The target is heat shock protein HspQ: MIDQIAPPDIVETKFSIGDVVRHRIFDFRGVVFDIDPVFANSEEWYQSIPEPVRPAKDQPFYHLFAENAESSYIAYVSQQNLLPDHQQGPINHPGIDAVFEGWDGDQYQLKRLMRQ

The starting antibody Fv, numbered sequentially along each chain, is: VH: QVQLVESGGGVVRPGRSLRLSCAASGFTLSSYAMNWVRQAPGKGLEWVAYINSSGSRKYYRDSVKGRFTISRDDSKNTLYLQMNSLRTEDTAVYYCARAPQVFFTTSGITMVEEVWGLGTTVTVSS VL: DIVMTQSPLSLSVTPGEPASISCRSSQSPYSGDGLPVVDWYLQKPGHSPQLLIYLRTKRASGVPDRFSGSGSGTEYTLKISRVEAEDVGVYYCMQISEETRTFGQGTKLEIK

A model of the two together, with the target as the first chain:
Amino acid sequence: MIDQIAPPDIVETKFSIGDVVRHRIFDFRGVVFDIDPVFANSEEWYQSIPEPVRPAKDQPFYHLFAENAESSYIAYVSQQNLLPDHQQGPINHPGIDAVFEGWDGDQYQLKRLMRQ
Amino acid sequence: QVQLVESGGGVVRPGRSLRLSCAASGFTLSSYAMNWVRQAPGKGLEWVAYINSSGSRKYYRDSVKGRFTISRDDSKNTLYLQMNSLRTEDTAVYYCARAPQVFFTTSGITMVEEVWGLGTTVTVSS
Amino acid sequence: DIVMTQSPLSLSVTPGEPASISCRSSQSPYSGDGLPVVDWYLQKPGHSPQLLIYLRTKRASGVPDRFSGSGSGTEYTLKISRVEAEDVGVYYCMQISEETRTFGQGTKLEIK
């Protein structure tokens, strides 16, 4: 049965789900587990960033299982502030095992049930 | 109480070595990025070295590259600066500092405060 | 090779009057970094430095609202709307790039 929907527009993203990334300035790393093609958090969150340094909304924003030592948390970071970090190895975050099968030396592989 | 205490400063001749220590209390040092910053007598602040929380990234000012090494020992909660081939222009008070950290959580932006030690004095003279 | 140049290098201010300190980078801090990150520090006499302003405009915890930061490109400004005696000390801007941190030479603030 042929699907009648048109192919979705492809948003050009620098990173994929399972990629390990770091912030270009601040000291944290994470693994991408979800991607917003454009900014999709609240306006209150956006306005909390000082206006002269706010990231553009018309770029991808990434949800990360973030590793920063004393706590495990979910980070939300614009594409312009992320760099690849797979060469520094895997991430230690309790959320990873619920979503990913494991680390292959380069990126995390999604569990079969989480594929879409 | 969050605190940083430097030690290991002293008076040495040019070409010699010193190792500075920075003991952290009230927080886990390996959770934070750290800097060494120095101040020559009567002069301004000068950044020396940086280490990220994991120790995987270390950065140095150009004038100390190849001579100074920043490191840390997690089991002792202590930051180090190994200073080799010391020169008279390295004479300064040396501060260790926990870098302020900005977190971009899904619920908002938060900051962890910077912390500075009181400094330890290094004098390099003949 | 970024140089941060502060102006003025010394400031003498009557209490209650405003003060303004500027900081100029020798290069645009945008090259290769994305977001420009400039912080401001105060070193009071006989003390270690303390953070005043981060991310160019956000006040650190406990910093009075009379302090404000602004700027873009190569020009950055710290303003004190009403100088108080406790504001005496040396003010530094600092640029943060991916690999380097660079202080300005400092601006000494004194009370007339």
């Amino acid at each position: 049965m042929i699907d009648q929907i048109a192919p979705p527009d492809i948003v050009e993203t620098k990173f994929s789900i399972g990629d390990v990334v770091r912030h270009r300035i601040f000291d944290f790393r994470g693994v991408v587990f979800d991607i917003d093609p454009v900014f999709a958090n609240s306006e209150e969150w956006y306005q909390s960033i000082p206006e002269p340094v706010r990231p553009a909304k018309d770029q991808p924003f990434y949800h990360l299982f973030a590793e920063n030592a004393e706590s495990s948390y979910i980070a939300y970071v614009s594409q312009q502030n992320l760099l690849p970090d797979h060469q520094q190895g895997p991430i230690n975050h309790p959320g990873i095992d619920a979503v990913f099968e494991g680390w292959d030396g380069d990126q995390y592989q999604l569990k079969r049930l989480m594929r879409q | 109480q969050v605190q940083l205490v430097e030690s290991g400063g002293g008076v040495v001749r040019p070409g010699r070595s010193l190792r500075l220590s920075c003991a952290a209390s009230g927080f886990t040092l390996s959770s934070y990025a750290m800097n060494w910053v120095r101040q020559a007598p009567g002069k301004g602040l000068e950044w020396v070295a940086y280490i990220n929380s994991s120790g995987s990234r270390k950065y140095y000012r150009d004038s100390v590259k190849g001579r100074f090494t920043i490191s840390r020992d997690d089991s002792k909660n202590t930051l180090y600066l190994q200073m080799n081939s010391l020169r008279t222009e390295d004479t300064a008070v040396y501060y260790c500092a926990r870098a302020p950290q900005v977190f971009f959580t899904t619920s908002g932006i938060t900051m962890v405060e910077e912390v500075w030690g009181l400094g330890t004095t290094v004098t390099v003279s003949s | 090779d970024i140089v941060m140049t502060q102006s003025p290098l010394s400031l003498s201010v009557t209490p209650g009057e405003p003060a303004s300190i500027s900081c100029r980078s020798s290069q645009s801090p945008y090259s290769g970094d994305g977001l420009p990150v400039v912080d401001w520090y105060l070193q009071k006499p006989g003390h270690s430095p303390q953070l005043l302003i981060y991310l160019r405009t956000k006040r650190a915890s406990g910093v009075p609202d009379r302090f404000s930061g602004s700027g873009s490109g190569t020009e950055y400004t710290l303003k004190i709307s009403r100088v108080e005696a406790e504001d005496v000390g040396v003010y530094y801007c600092m640029q943060i790039s991916e690999e380097t941190r660079t202080f300005g030479q400092g601006t000494k603030l004194e009370i007339k």

Every structure and binding outcome here is computed rather than measured.

True or false: would heavy S53D with heavy R57K bind HspQ better than the start, our first working design?

Prediction: False, it would do far worse. The variant cannot be placed reliably on the target. In the working design, heavy S53 hydrogen-bonds to target D27, and heavy R57 forms a salt bridge with target D85. An aspartate beside D27 plausibly brings repulsion, though either mutation could be responsible.

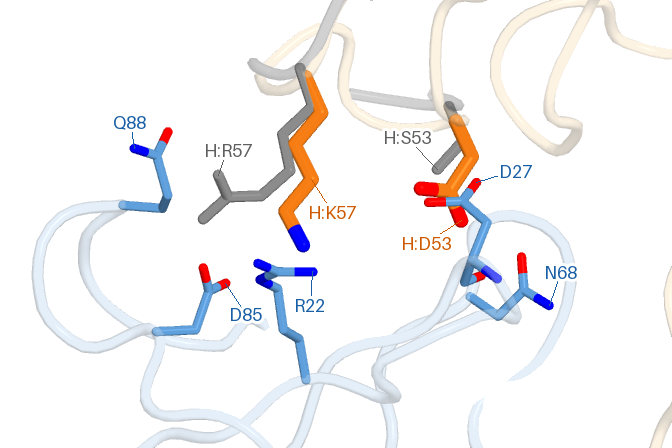
Heavy S53D and R57K, laid onto the earlier pose near target R22, D27, N68, D85 and Q88, with old side chains gray, new ones orange and target residues blue. Each close-up shows one of several predicted models, with close polar atoms joined by dashes; the discussion ignores those that don't recur across predictions.

How would you characterise the effect of heavy T28R?

Prediction: Essentially unchanged binding. Heavy T28 hydrogen-bonds through its backbone to target E70, whereas arginine finds no lasting partner. That bond seems dispensable here, and the working design stands.

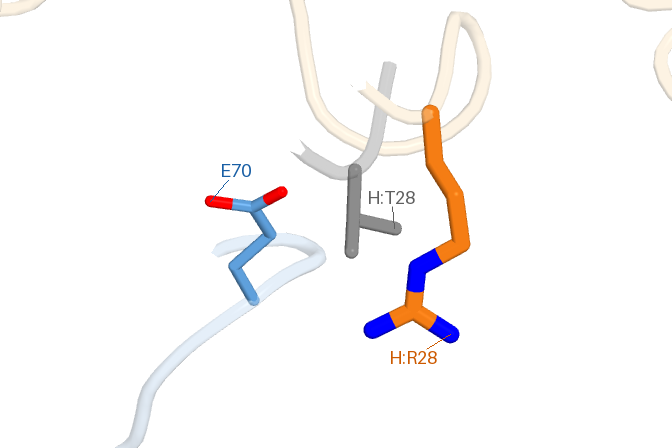
Heavy T28R beside target E70.

May I ask whether heavy S107T with light L35F loosens the hold on HspQ?

Prediction: No, the hold is about the same, and neither is kept. Either residue at heavy 107 only grazes target W45. Light F35 preserves leucine's backbone bond to target R24 and its packing against V53, and also reaches N81 without evident benefit.

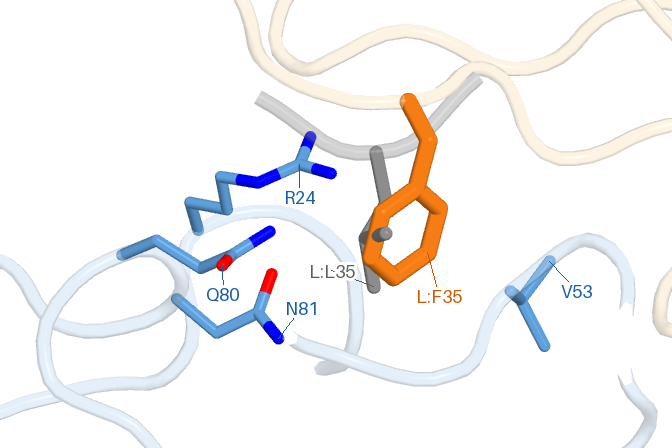
Light L35F among target R24, V53, Q80 and N81.

Is heavy T106S with light I96F worth making?

Prediction: Probably not; binding is expected to fall. No dependable pose emerges. Heavy T106 rests against target I74, while light I96 just brushes target I25. Serine may give up useful packing, or phenylalanine may crowd its surroundings; this round cannot separate the two.

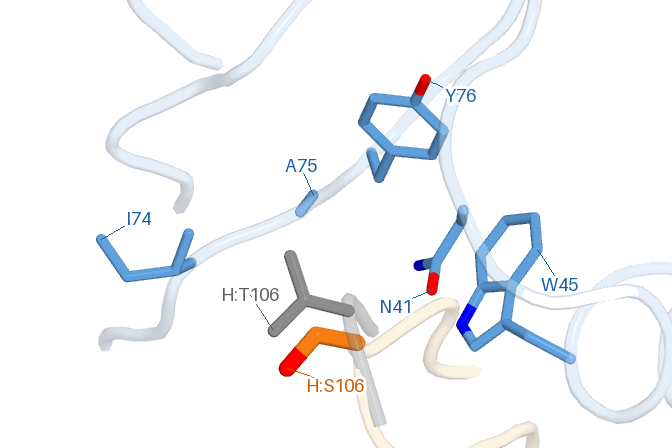
Heavy T106S with target N41, W45, I74, A75 and Y76.

True or false: would heavy F104Y with light L55Y outperform the working design?

Prediction: False, it would underperform. Heavy F104 nestles against target H23, F26 and F28, and light L55 also meets F26. The variant's placement is uncertain, but this largely nonpolar patch may have little tolerance for added hydroxyls and bulk.

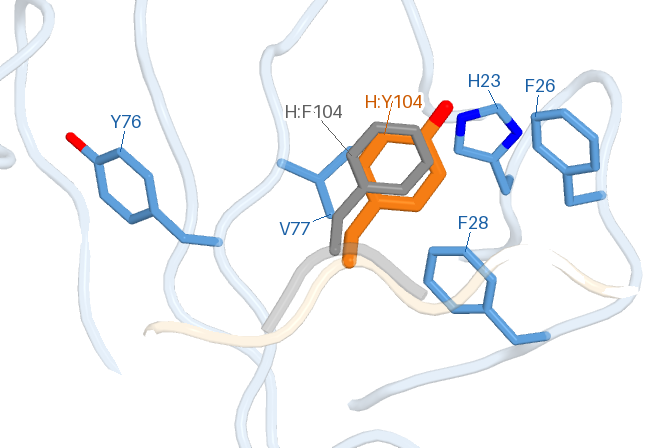
Heavy F104Y with target H23, F26, F28, Y76 and V77.

What binding outcome would you expect from light E98Y with light R101I?

Prediction: Impaired binding. Light E98 forms a salt bridge with target R22, which tyrosine cannot reproduce, and light R101 lies at the edge of target I25. The lost charge pair is a reasonable suspect, although paired mutations and an unresolved pose leave the cause open.

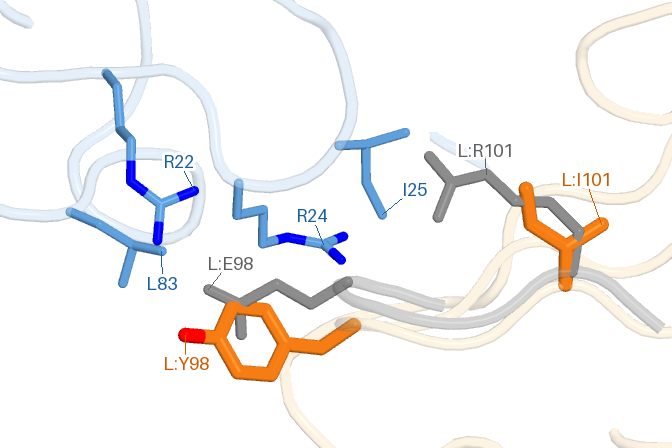
Light E98Y and R101I near target R22, R24, I25 and L83.

Does light R56F weaken the binder's grip?

Prediction: No, the grip becomes far firmer, and this is now the working design. Phenylalanine retains arginine's packing against target P52 and V53 but gives up a hydrogen bond to the P52 backbone. Light V37 also loses contact with target I25. Presumably an uncharged ring suits the proline and valine surface much better than a flexible, charged side chain.

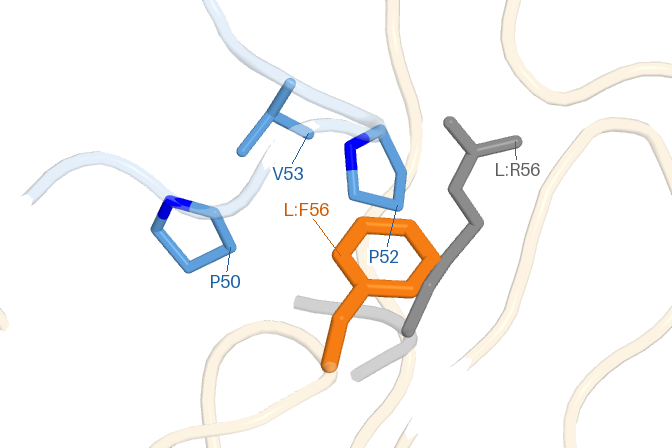
Light R56F beside target P50, P52 and V53.

Consider heavy V112K with light P36L: worth it?

Prediction: Probably, yes. A gain in binding is expected, and both carry forward. Heavy V112 has no stable target contact, whereas lysine makes a salt bridge with target E70. Light 36 still only skims target V53, but light P29 now meets target P52, and light Y30 engages V53. The charge pair, a loop resettling without its proline, or both could explain the gain.

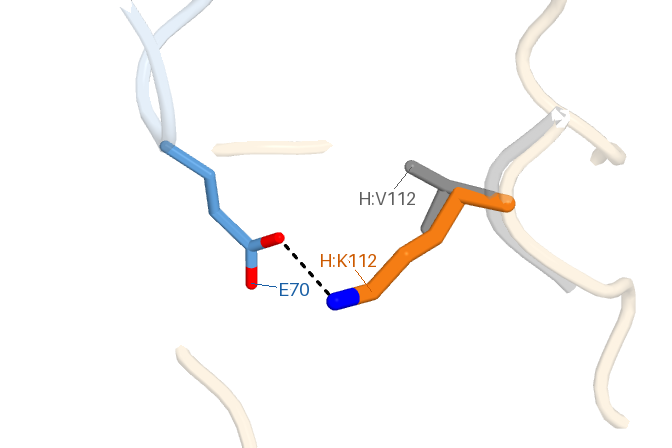
Heavy V112K beside target E70.

True or false: would heavy G108S beat the working design?

Prediction: False, the two would roughly tie. Glycine and serine alike make only glancing contact with target W45, so the hydroxyl apparently adds little. Glycine stays.

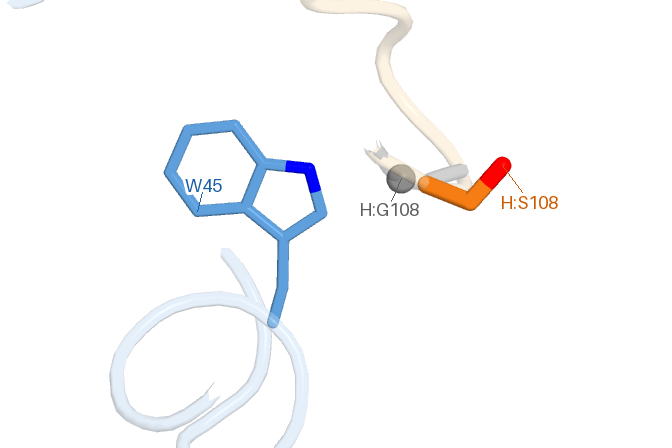
Heavy G108S beside target W45.

How would you describe binding after heavy A33S with heavy T106P?

Prediction: Improved binding, so both join the working design. Heavy S33 hydrogen-bonds to target D27, which alanine merely leans against. Heavy P106, having no amide hydrogen, loses the backbone bond to target I74, but keeps the one to N41 and packs against Y76 as well as I74.

Elsewhere, the heavy loops gain contacts with target A69, E70 and S71, while heavy R57 loses its bridge to target D85. A better polar match and a stiffer CDR-H3 may both contribute.

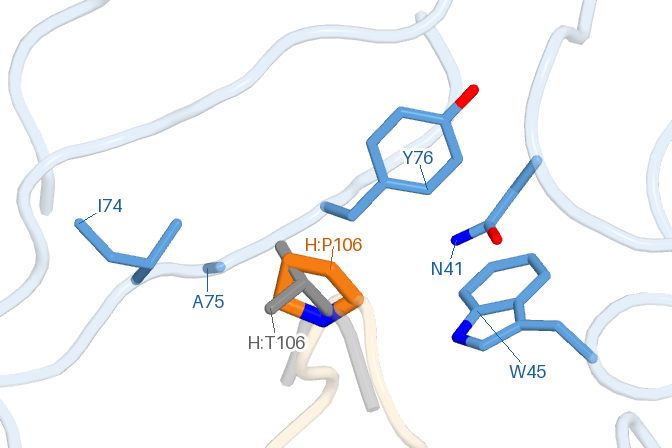
Heavy T106P with target N41, W45, I74, A75 and Y76.

Might heavy T28R with heavy K112W reduce the hold on the target?

Prediction: No, the hold is practically unaffected, and neither is adopted. This time heavy R28 does form a salt bridge with target E70. Heavy W112 lies against target A69 and S71, replacing the hydrogen bond that lysine by now makes to the A69 backbone. Heavy S31 and Y32 also lose their bonds to A69, so gains and losses may cancel.

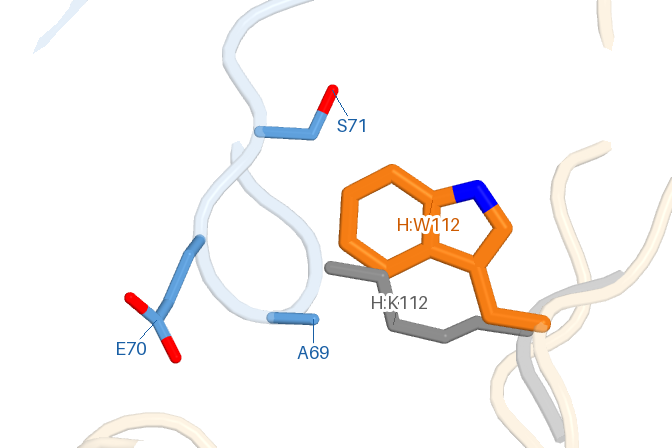
Heavy K112W near target A69, E70 and S71.

Would light Y30L be worthwhile?

Prediction: Not for binding; no real change is expected, so tyrosine remains. Leucine still touches target V53 but gives up hydrogen bonds to the V53 backbone and N81, along with packing against Q80. The contacts do not explain why this costs so little.

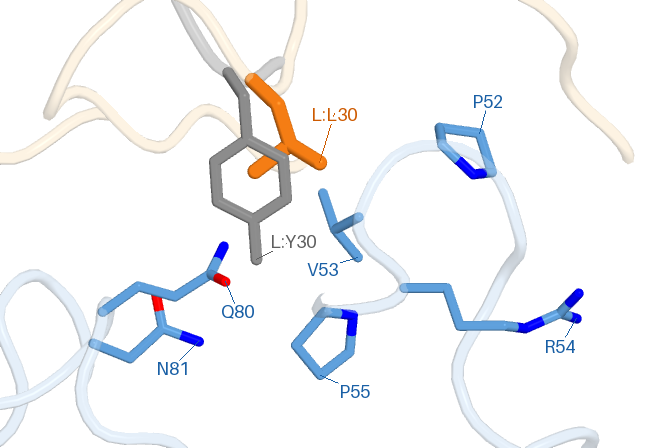
Light Y30L with target P52, V53, R54, P55, Q80 and N81.

True or false: would heavy Q101L with heavy T105E bind better than the working design?

Prediction: False, it would bind less well. Heavy L101 lies along target N68, A69 and E70 but cannot make glutamine's hydrogen bond to N68. Heavy E105 keeps the backbone bond to target W45 and adds contact with Y73. Although heavy K112 regains its salt bridge, heavy T28 and S31 lose hydrogen bonds to target E70 and A69, respectively. The lost bonds may outweigh the added contacts.

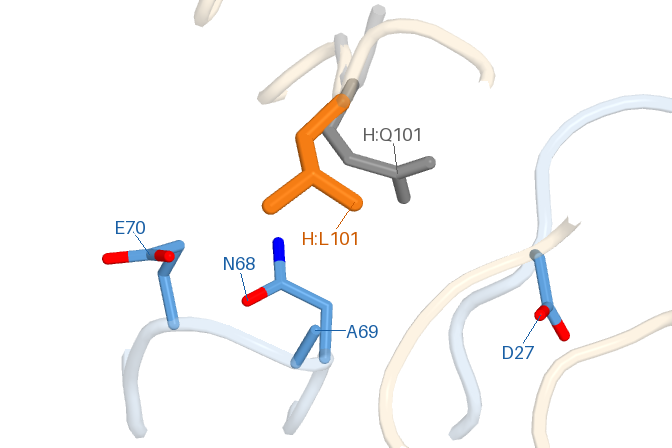
Heavy Q101L near target D27, N68, A69 and E70.

How would you characterise binding with heavy Y32N and light L35N?

Prediction: Impaired binding. Heavy Y32 packs against and hydrogen-bonds to target A69 and E70, while light L35 covers target R24, I25 and V53. Both asparagines scarcely reach the target. They are probably too small or polar for these sites, though the share of each is unknown.

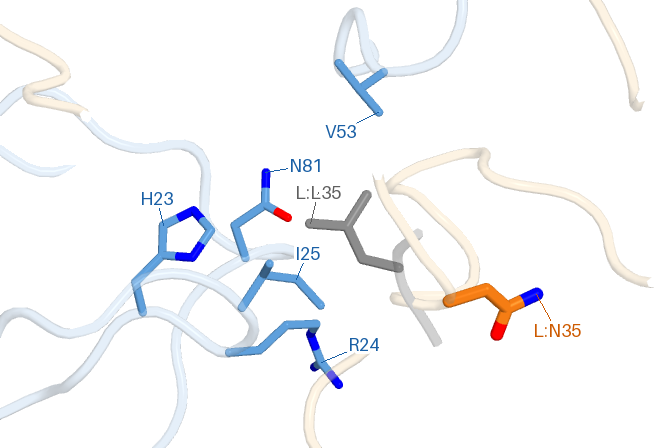
Light L35N among target H23, R24, I25, V53 and N81.

Do you suppose heavy S56G with heavy T105S lessens the hold?

Prediction: Yes, the hold is reduced. Heavy G56 loses only a faint contact with target Q88, and heavy S105 keeps the backbone bond to target W45. These small differences leave the decline unexplained.

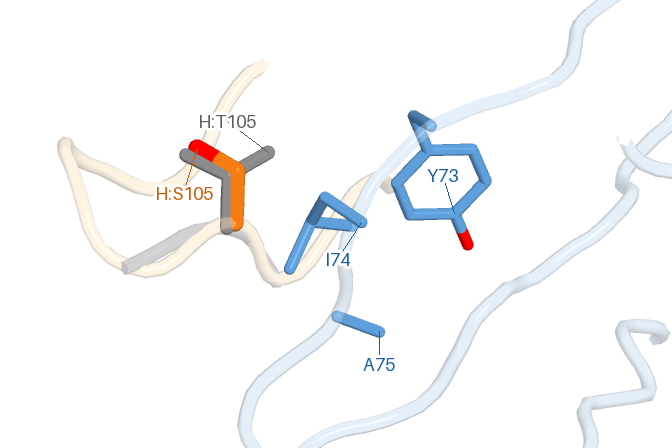
Heavy T105S near target Y73, I74 and A75.

The best design of the series combines light P36L and R56F with heavy A33S, T106P and V112K. It has a confidently modelled interface and is predicted to bind far better than the start.

Its sequence is: VH: QVQLVESGGGVVRPGRSLRLSCAASGFTLSSYSMNWVRQAPGKGLEWVAYINSSGSRKYYRDSVKGRFTISRDDSKNTLYLQMNSLRTEDTAVYYCARAPQVFFTPSGITMKEEVWGLGTTVTVSS VL: DIVMTQSPLSLSVTPGEPASISCRSSQSPYSGDGLLVVDWYLQKPGHSPQLLIYLFTKRASGVPDRFSGSGSGTEYTLKISRVEAEDVGVYYCMQISEETRTFGQGTKLEIK

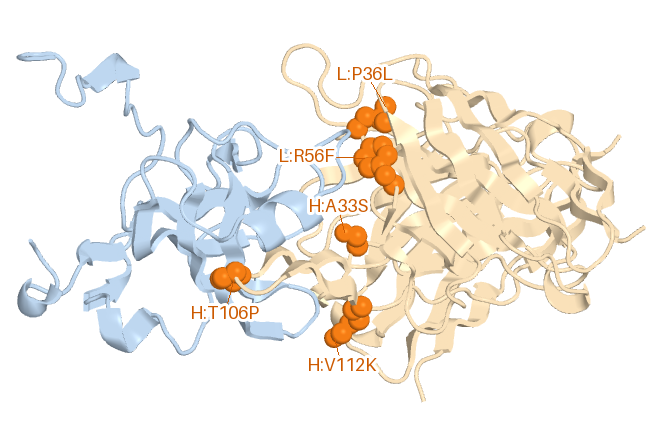
The whole final complex, with HspQ pale blue, the binder pale orange and side chains that differ from the start as orange spheres.

What, then, does HspQ want from a binder? Most clearly, the predictions favor a nonpolar ring at light 56, against target P50, P52 and V53. They also favor two pairs whose members are never tested separately: heavy K112 with light L36, and heavy S33 with heavy P106.

In the preferred model, hydrophobic heavy F104 and light L55 cover target F26, and light L35 covers target I25 and V53. Small hydroxyl side chains at heavy 33 and 53 bond to target D27, heavy Y32 and Q101 bond along target N68 to E70, and acidic light E98 pairs with target R22.

On the evidence of paired mutations, the predictions argue against placing an acid beside target D27, crowding target F26 with tyrosines, or removing the charge at light 98. They likewise discourage asparagine at heavy 32 and light 35, leucine at heavy 101, serine or glutamate at heavy 105, and serine at heavy 106. An added contact, even a salt bridge, does not by itself promise better predicted binding.